How does a small protein grip a surface that offers mostly hydrocarbon and aromatic rings, with only scattered acidic groups and backbone atoms for polar bonding? That was the problem posed by the saposin B-type domain of sphingomyelin phosphodiesterase 2 from Caenorhabditis elegans. Every structure and binding effect here was predicted by computer, and none was measured at the bench.

The target sequence was: RKMSCLFCTFAVDGVQALIAQNSTDNEIAAFLVNLCDLFDVEQPHVCKNIIYAFKDEVVFVLERSVFTPEEICGAFIANCGHSD

The starting minibinder, 69 residues long, was: NENEHAIILVIASIIIVGIKEIIKKNKGLSKGELELIEEVLKELQDLKDNPKEPDEEFIKKVREVFDKV

Here is the predicted structure of the unmutated complex.
């Protein structure tokens, strides 16, 4: 419960920081793929395939987003957007 | 288990925010476009309730929503 919120906010915060540094889409995808190896060590192929499947949409949303990591993650993960 | 599918939650959260922004900015969406969006939102919720690797059809539907905007 706490772990999923912390993971999500860490991931979103990392992507937003890379966007702010003018990172390429490939560098952003690489960051998320590395998170698969850290947090989904038993099924990294599933994790990586999901990232590659939605890379363009993820970057599109986060490039245009004015929301904090907590606000974004709280859209789907209970108790993430406010209790953090 | 929540740790095994943590990336699904991250990606779903981001896509849902994007869909909400698309709806907010597009007052003239057709009935067909709204039905596609409703299908995607339902499939995202199903993914949360029963985590699994998304199939090609779901990936295509998500892309279609973002391409229409």
């Amino acid at each position: 419960r706490k772990m999923s919120c912390l993971f999500c906010t860490f991931a979103v915060d990392g992507v937003q920081a890379l966007i702010a540094q003018n990172s390429t889409d490939n560098e952003i995808a690489a960051f998320l793929v590395n998170l698969c190896d850290l947090f989904d060590v038993e099924q990294p192929h599933v994790c990586k395939n999901i990232i590659y499947a939605f890379k363009d949409e993820v970057v599109f949303v986060l490039e245009r987003s004015v929301f904090t990591p907590e606000e974004i993650c709280g859209a789907f993960i209970a108790n993430c957007g406010h209790s953090d | 288990n929540e740790n095994e599918h943590a990336i699904i939650l991250v990606i779903a959260s981001i896509i849902i925010v994007g869909i909400k922004e698309i709806i907010k900015k597009n007052k003239g969406l057709s009935k067909g476009e709204l039905e596609l969006i409703e299908e995607v939102l339902k499939e995202l919720q199903d993914l949360k309730d029963n985590p699994k690797e998304p199939d090609e059809e779901f990936i295509k539907k998500v892309r279609e929503v973002f391409d229409k905007v």

The binder's first helix lay along hydrophobic target residues, including Phe7, Phe54 and Phe76. Its second helix reached that same Phe76, while its third covered target Phe54 and Phe60. Each variant was made from the best design so far, the parent sequence.

The first variant changed binder Asn3 to Asp, Ala12 to Met and Asp49 to Glu. In the first helix, Asn3 had grazed target Met3 and Phe39, and Ala12 had rested on Phe76. Asp49, in the second, had no lasting contact. The binder with these mutations was predicted to match the parent sequence, which was retained. Asp3 hydrogen-bonded to target Ser4 and Met12 reached Phe54 as well as Phe76, with no evident net benefit.

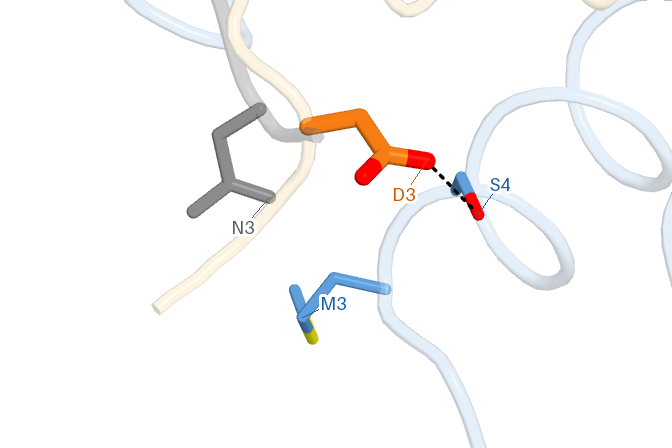
Binder Asn3 to Asp beside target Met3 and Ser4, with the old side chain gray, the new one orange and target residues blue. Here and below, any dashes link polar atoms that lie close in one sampled model; the text counts only contacts that most of the models share.

Next came Ser13 to Trp in the first helix and Gln45 to Val in the second. Both old residues had brushed target Phe76, and the serine also skimmed its neighbors. Predicted engagement of the target waned. Trp13 lay against target Ile72, Ala75 and Phe76 and bonded to the Ile72 backbone, but binder Ala12 and Ile16 lost Phe76. The bulky indole may have displaced them.

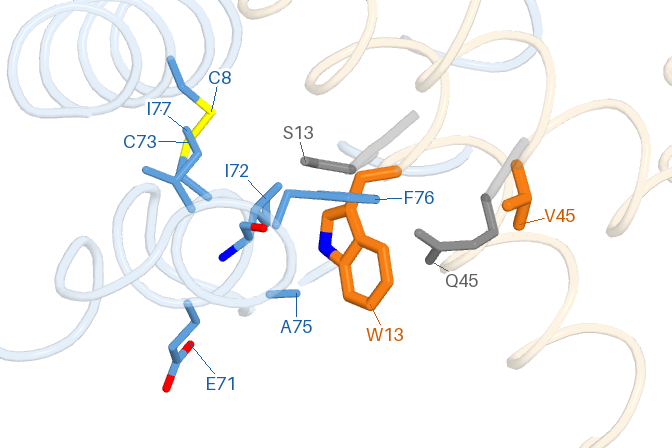
Binder Ser13 to Trp and Gln45 to Val, with target Ile72, Ala75 and Phe76.

Another variant paired Glu2 to Asp with Glu53 to Lys. Glu2 had scarcely reached target Ser4, whereas Glu53, in a binder loop, touched target Val46 and hydrogen-bonded to Asn49. With these swaps, the design ended up a weaker binder in the model. Lys53 still met Asn49 but lacked the hydrogen bond and the Val46 contact, a plausible cost of replacing an acceptor with a long cation.

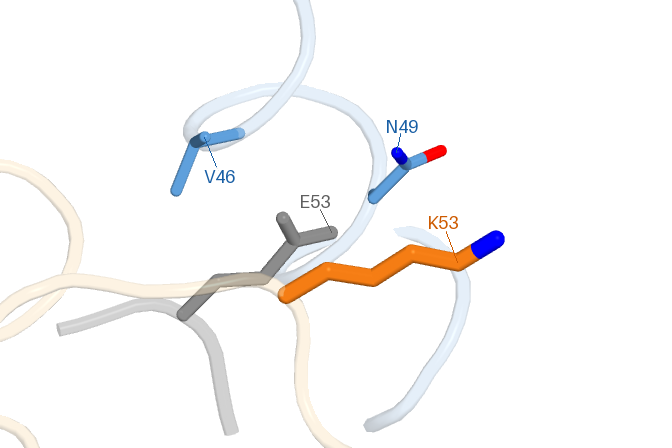
Binder Glu53 to Lys, with target Val46 and Asn49.

Leu44 to Val, on its own, altered a second-helix residue at the fringe of target Phe76. This binder was predicted to underperform the parent sequence. Val44 settled against Phe76, yet binder Ile14 lost target Val12 and Leu62, and binder Val17 lost Phe67. The shorter, beta-branched side chain perhaps shifted how the helices sat together.

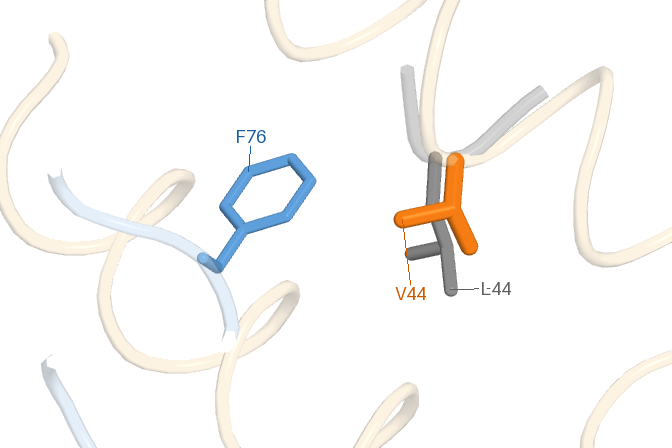
Binder Leu44 to Val, with target Phe76.

Val17 to Tyr was then combined with Phe58 to Trp. Val17, in the first helix, had nestled among target Val61, Phe67 and Ile72, and Phe58, in the third, against Phe54. Computed engagement fell. Tyr17 traded target Ile72 for Phe76, which binder Ala12 lost, while Trp58 stayed on Phe54. One or both rings may have been too large.

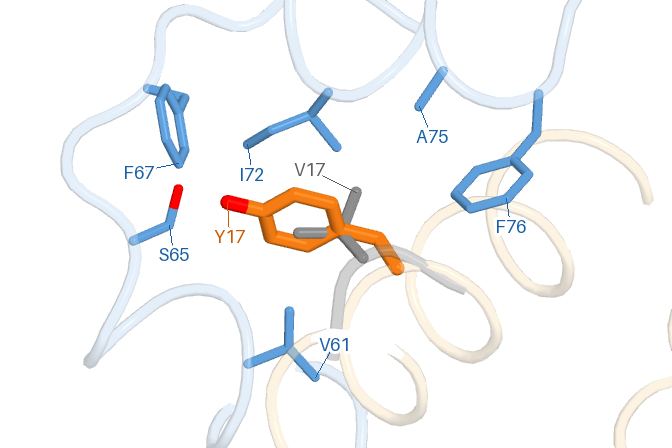
Binder Val17 to Tyr, with target Val61, Phe67, Ile72 and Phe76.

The following variant changed Asn3 to Met, Ile7 to Tyr and Ile8 to Leu, all in the first helix. Asn3 had been peripheral, Ile7 had touched target Phe7, Cys47 and Ile51, and Ile8 had touched Ile50. The design ended up with predicted binding much like that of the parent sequence, which stayed. The methionine found target Met3, Phe7 and Phe39, and Tyr7 hydrogen-bonded to Glu42. Lost packing at binder Ile14 and the loop's lost bond to target Asn49 may have offset these gains.

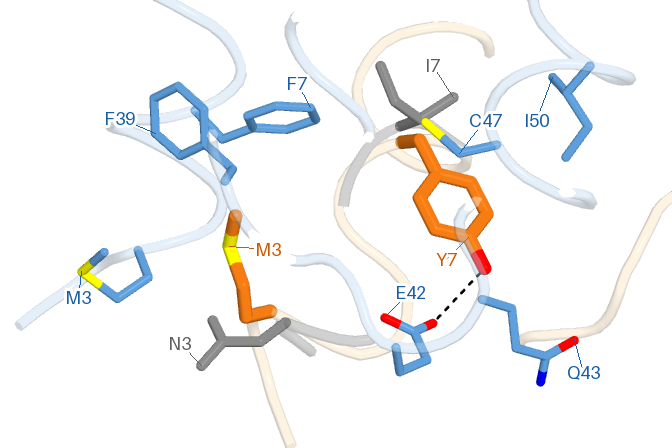
Binder Ile7 to Tyr and Asn3 to Met, with target Met3, Phe7, Phe39, Glu42 and Cys47.

Gln45 to Lys came with Glu53 to Asp. The glutamine had skimmed target Phe76, and the glutamate had met Val46 and Asn49. This binder was predicted to outbind the parent sequence slightly, and both mutations were carried forward. Asp53 kept the hydrogen bond to Asn49, Lys45 remained marginal, and binder Leu47 gained target Ile50. A shorter acid may have drawn the loop closer, though neither mutation was tested alone.

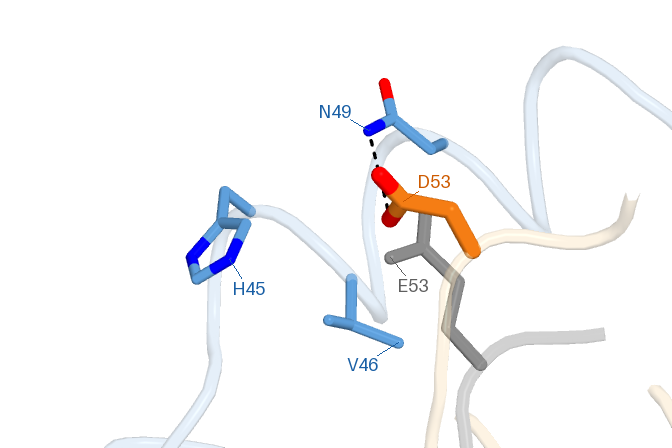
Binder Glu53 to Asp, with target His45, Val46 and Asn49.

Ile7 to Val and Ile15 to Leu followed in the first helix. In the updated model, Ile7 touched target Leu35, Cys36, Phe39, Asp40, Cys47 and Ile51, while Ile15 touched Phe54. Predicted engagement intensified, and this became the parent sequence. Val7 kept a backbone hydrogen bond to target Asp40 and exchanged Phe39 and Ile51 for Phe7, while Leu15 spread onto Glu57 and Val58. Modest reshaping of these aliphatic side chains probably seated the helix better.

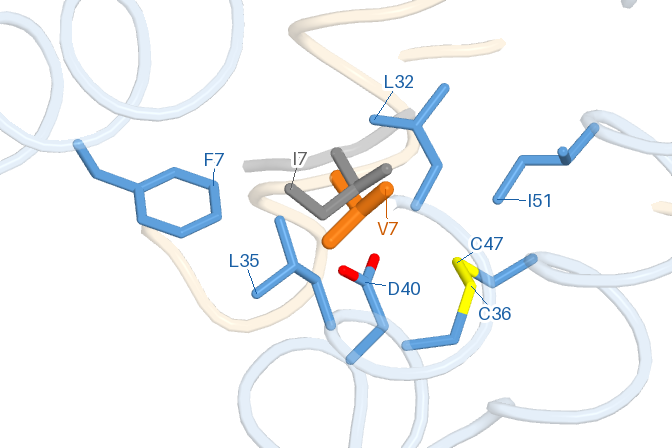
Binder Ile7 to Val, with target Phe7, Leu35, Cys36, Asp40 and Cys47.

Ile16 to Lys and Lys48 to Val changed two residues that leaned on target Phe76 from the first and second helices. The design ended up a slightly stronger binder by prediction, and both were kept. Each still touched Phe76, and Lys16 added packing on target Ala75 and a hydrogen bond to its backbone. Lysine plausibly suited this spot because its methylenes can cover a ring while its amine reaches a carbonyl.

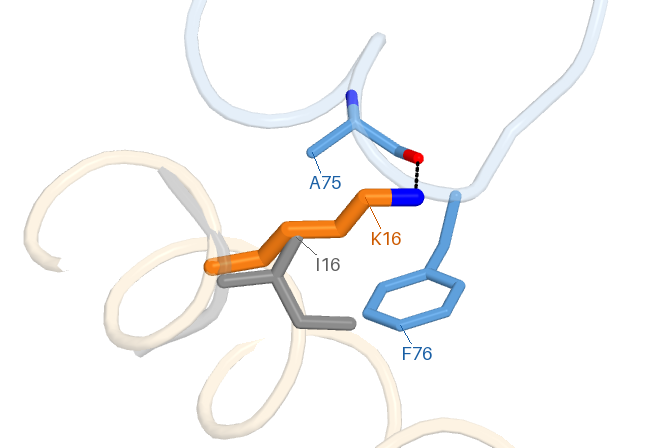
Binder Ile16 to Lys, with target Ala75 and Phe76.

The next variant carried Val7 to Ile, Leu9 to Val and Gly18 to Val. Along the first helix, Val7 had sat by target Phe7 and Cys47, Leu9 had covered Phe76 and Ile77, and Gly18 had grazed Val61. The binder underperformed the parent sequence in the calculation. Val18 now pressed on Val61, but Ile7 lost target Phe7 and Val9 lost Phe76. Uncovering those rings may have outweighed the gain.

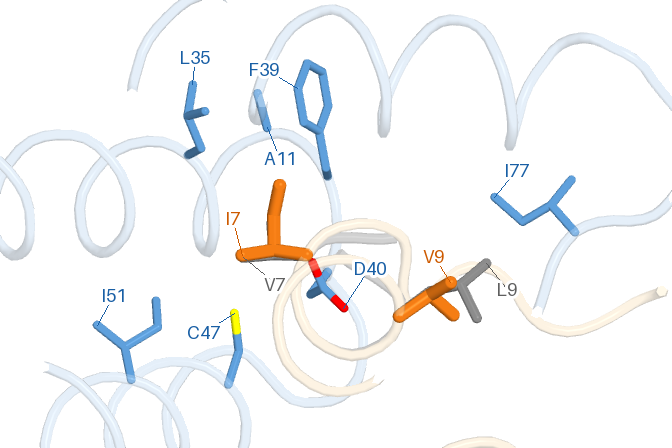
Binder Val7 to Ile and Leu9 to Val, with target Leu35, Phe39, Cys47, Ile51 and Ile77.

Ser13 to Phe was tried with Leu15 to Arg. The serine had lightly met target Ile72, Cys73, Ala75 and Phe76, and the leucine had rested on Phe54 and Glu57. Predicted engagement waned sharply. No reliable bound arrangement emerged, so contacts could not explain the drop. Crowding by the ring and burial of the arginine's charge were both possibilities.

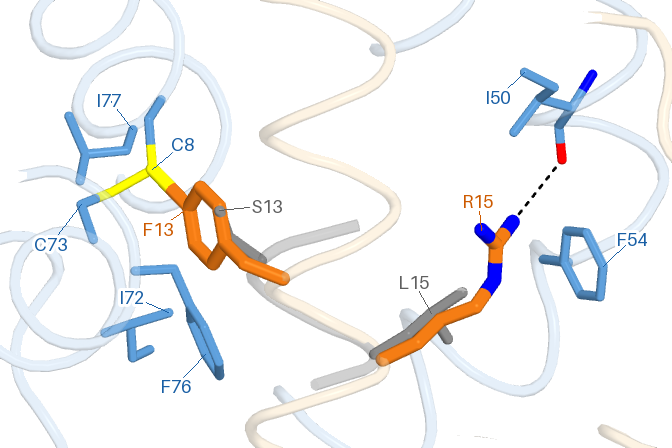
Binder Ser13 to Phe and Leu15 to Arg, with target Phe54, Ile72, Cys73 and Phe76.

Then came Glu4 to Leu, Ala6 to Met and Ala12 to Met in the first helix. Glu4 had sat near the like charge of target Glu42, and the alanines had touched Phe7 and Phe76 respectively. The result was a slightly stronger predicted binder, and all three were adopted. Leu4 lay against target Val41, Gln43, Val46 and Cys47, Met6 against Met3, Ser4 and Phe7, and Met12 across Phe54 and Phe76. Relieved repulsion and broader packing probably helped, although Met12 had appeared earlier in a variant with no net gain.

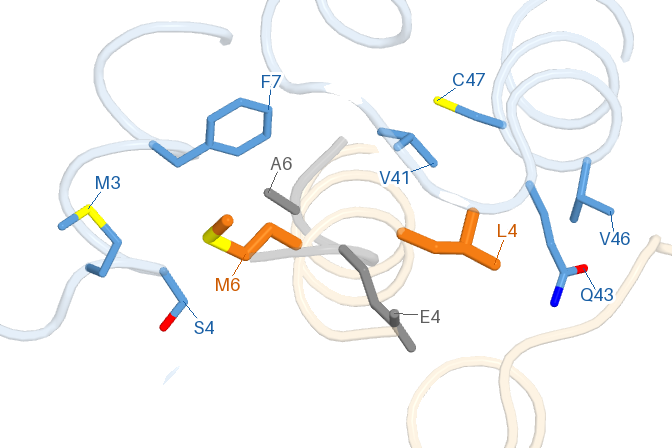
Binder Glu4 to Leu and Ala6 to Met, with target Met3, Phe7, Val41 and Val46.

Val69 to Ala trimmed the binder's C-terminal residue, which had touched target Phe60. This binder was predicted to outbind the parent sequence narrowly and replaced it. Ala69 still touched Phe60, so the contacts offered no explanation.

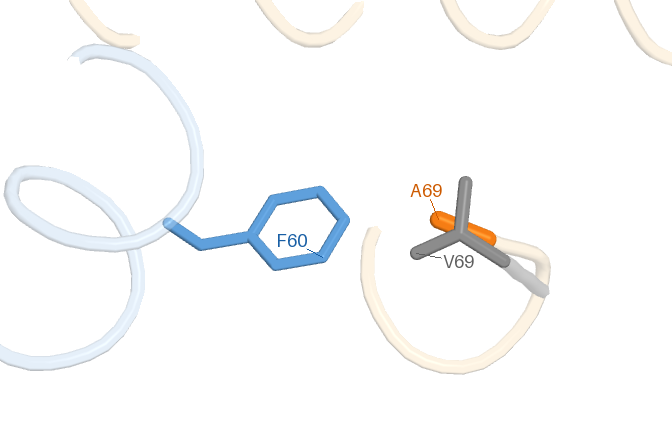
Binder Val69 to Ala, with target Phe60.

Asn1 to Ser was combined with Gly32 to Lys and Ile37 to Val. The terminal asparagine had brushed target Glu42 and Gln43, while the other two, in the second helix, made no persistent contact. Modelled engagement intensified, and all three were retained. Ser1 formed a backbone hydrogen bond with target Glu42. Lys32 and Val37 stayed off the interface, so any contribution was presumably indirect, perhaps a steadier helix once glycine was replaced.

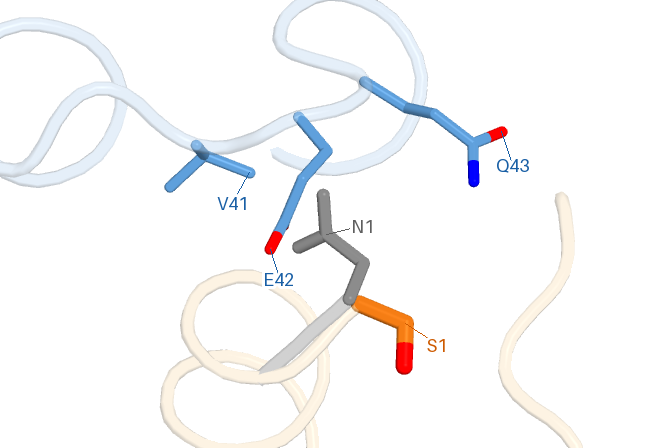
Binder Asn1 to Ser, with target Val41, Glu42 and Gln43.

Val17 to Pro changed a first-helix residue lying against target Phe67 and Ile72. With this swap, the design ended up a weaker predicted binder. Pro17 lost both partners and only grazed target Ala75. Proline lacks the amide hydrogen that a helix relies on, so it may also have distorted the backbone.

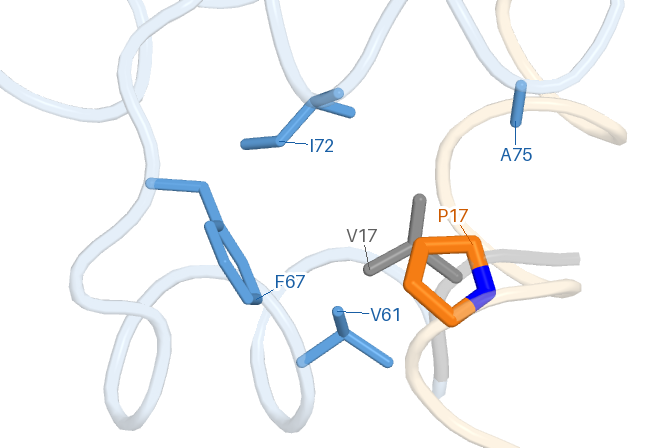
Binder Val17 to Pro, with target Val61, Phe67, Ile72 and Ala75.

The best design was therefore the parent sequence that had acquired Ser1, Lys32 and Val37. It had a confidently modelled interface and was predicted to bind far better than the start.

Its sequence was: SENLHMVILVIMSILKVGIKEIIKKNKGLSKKELELVEEVLKELKDLVDNPKDPDEEFIKKVREVFDKA

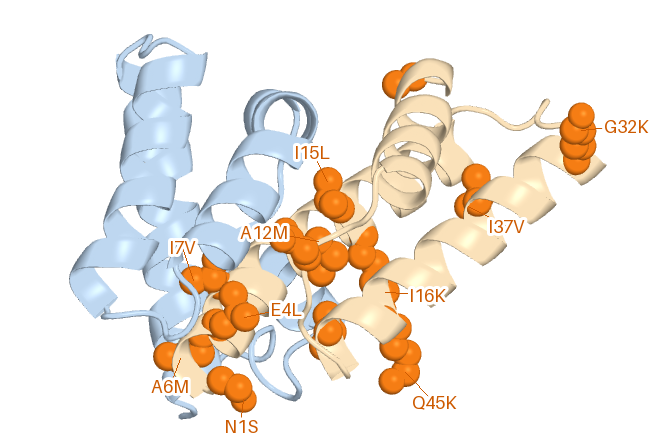
The whole final complex, with the target pale blue, the binder pale orange and side chains that differ from the start as orange spheres.

So what did this target want? The predictions favored a largely aliphatic first helix, with binder Val7, Leu9, Val10, Ile11, Ile14, Leu15 and Val17 covering the hydrophobic surface around target Phe7, Phe54, Phe67 and Phe76. Leucine at binder position 4 and flexible methionines at 6 and 12 were favored as a group. The third helix added Phe58, Ile59 and Val62 against target Phe54, Phe66 against Phe60, and a salt bridge from Arg63 to Glu57, though these were largely untested.

At the edges, the predictions favored designs with hydrogen-bonding partners: binder Lys16 for the backbone of target Ala75, Asp53 for target Asn49, and the Ser1 backbone for target Glu42. They disfavored proline at binder position 17 and valine at 44, each tested alone. Less certainly, because other mutations came with them, they disfavored aromatic rings at 13 or 17, arginine at 15 and lysine at 53. Above all, they favored keeping the first helix seated along its length, since a new local contact often came at the price of packing elsewhere.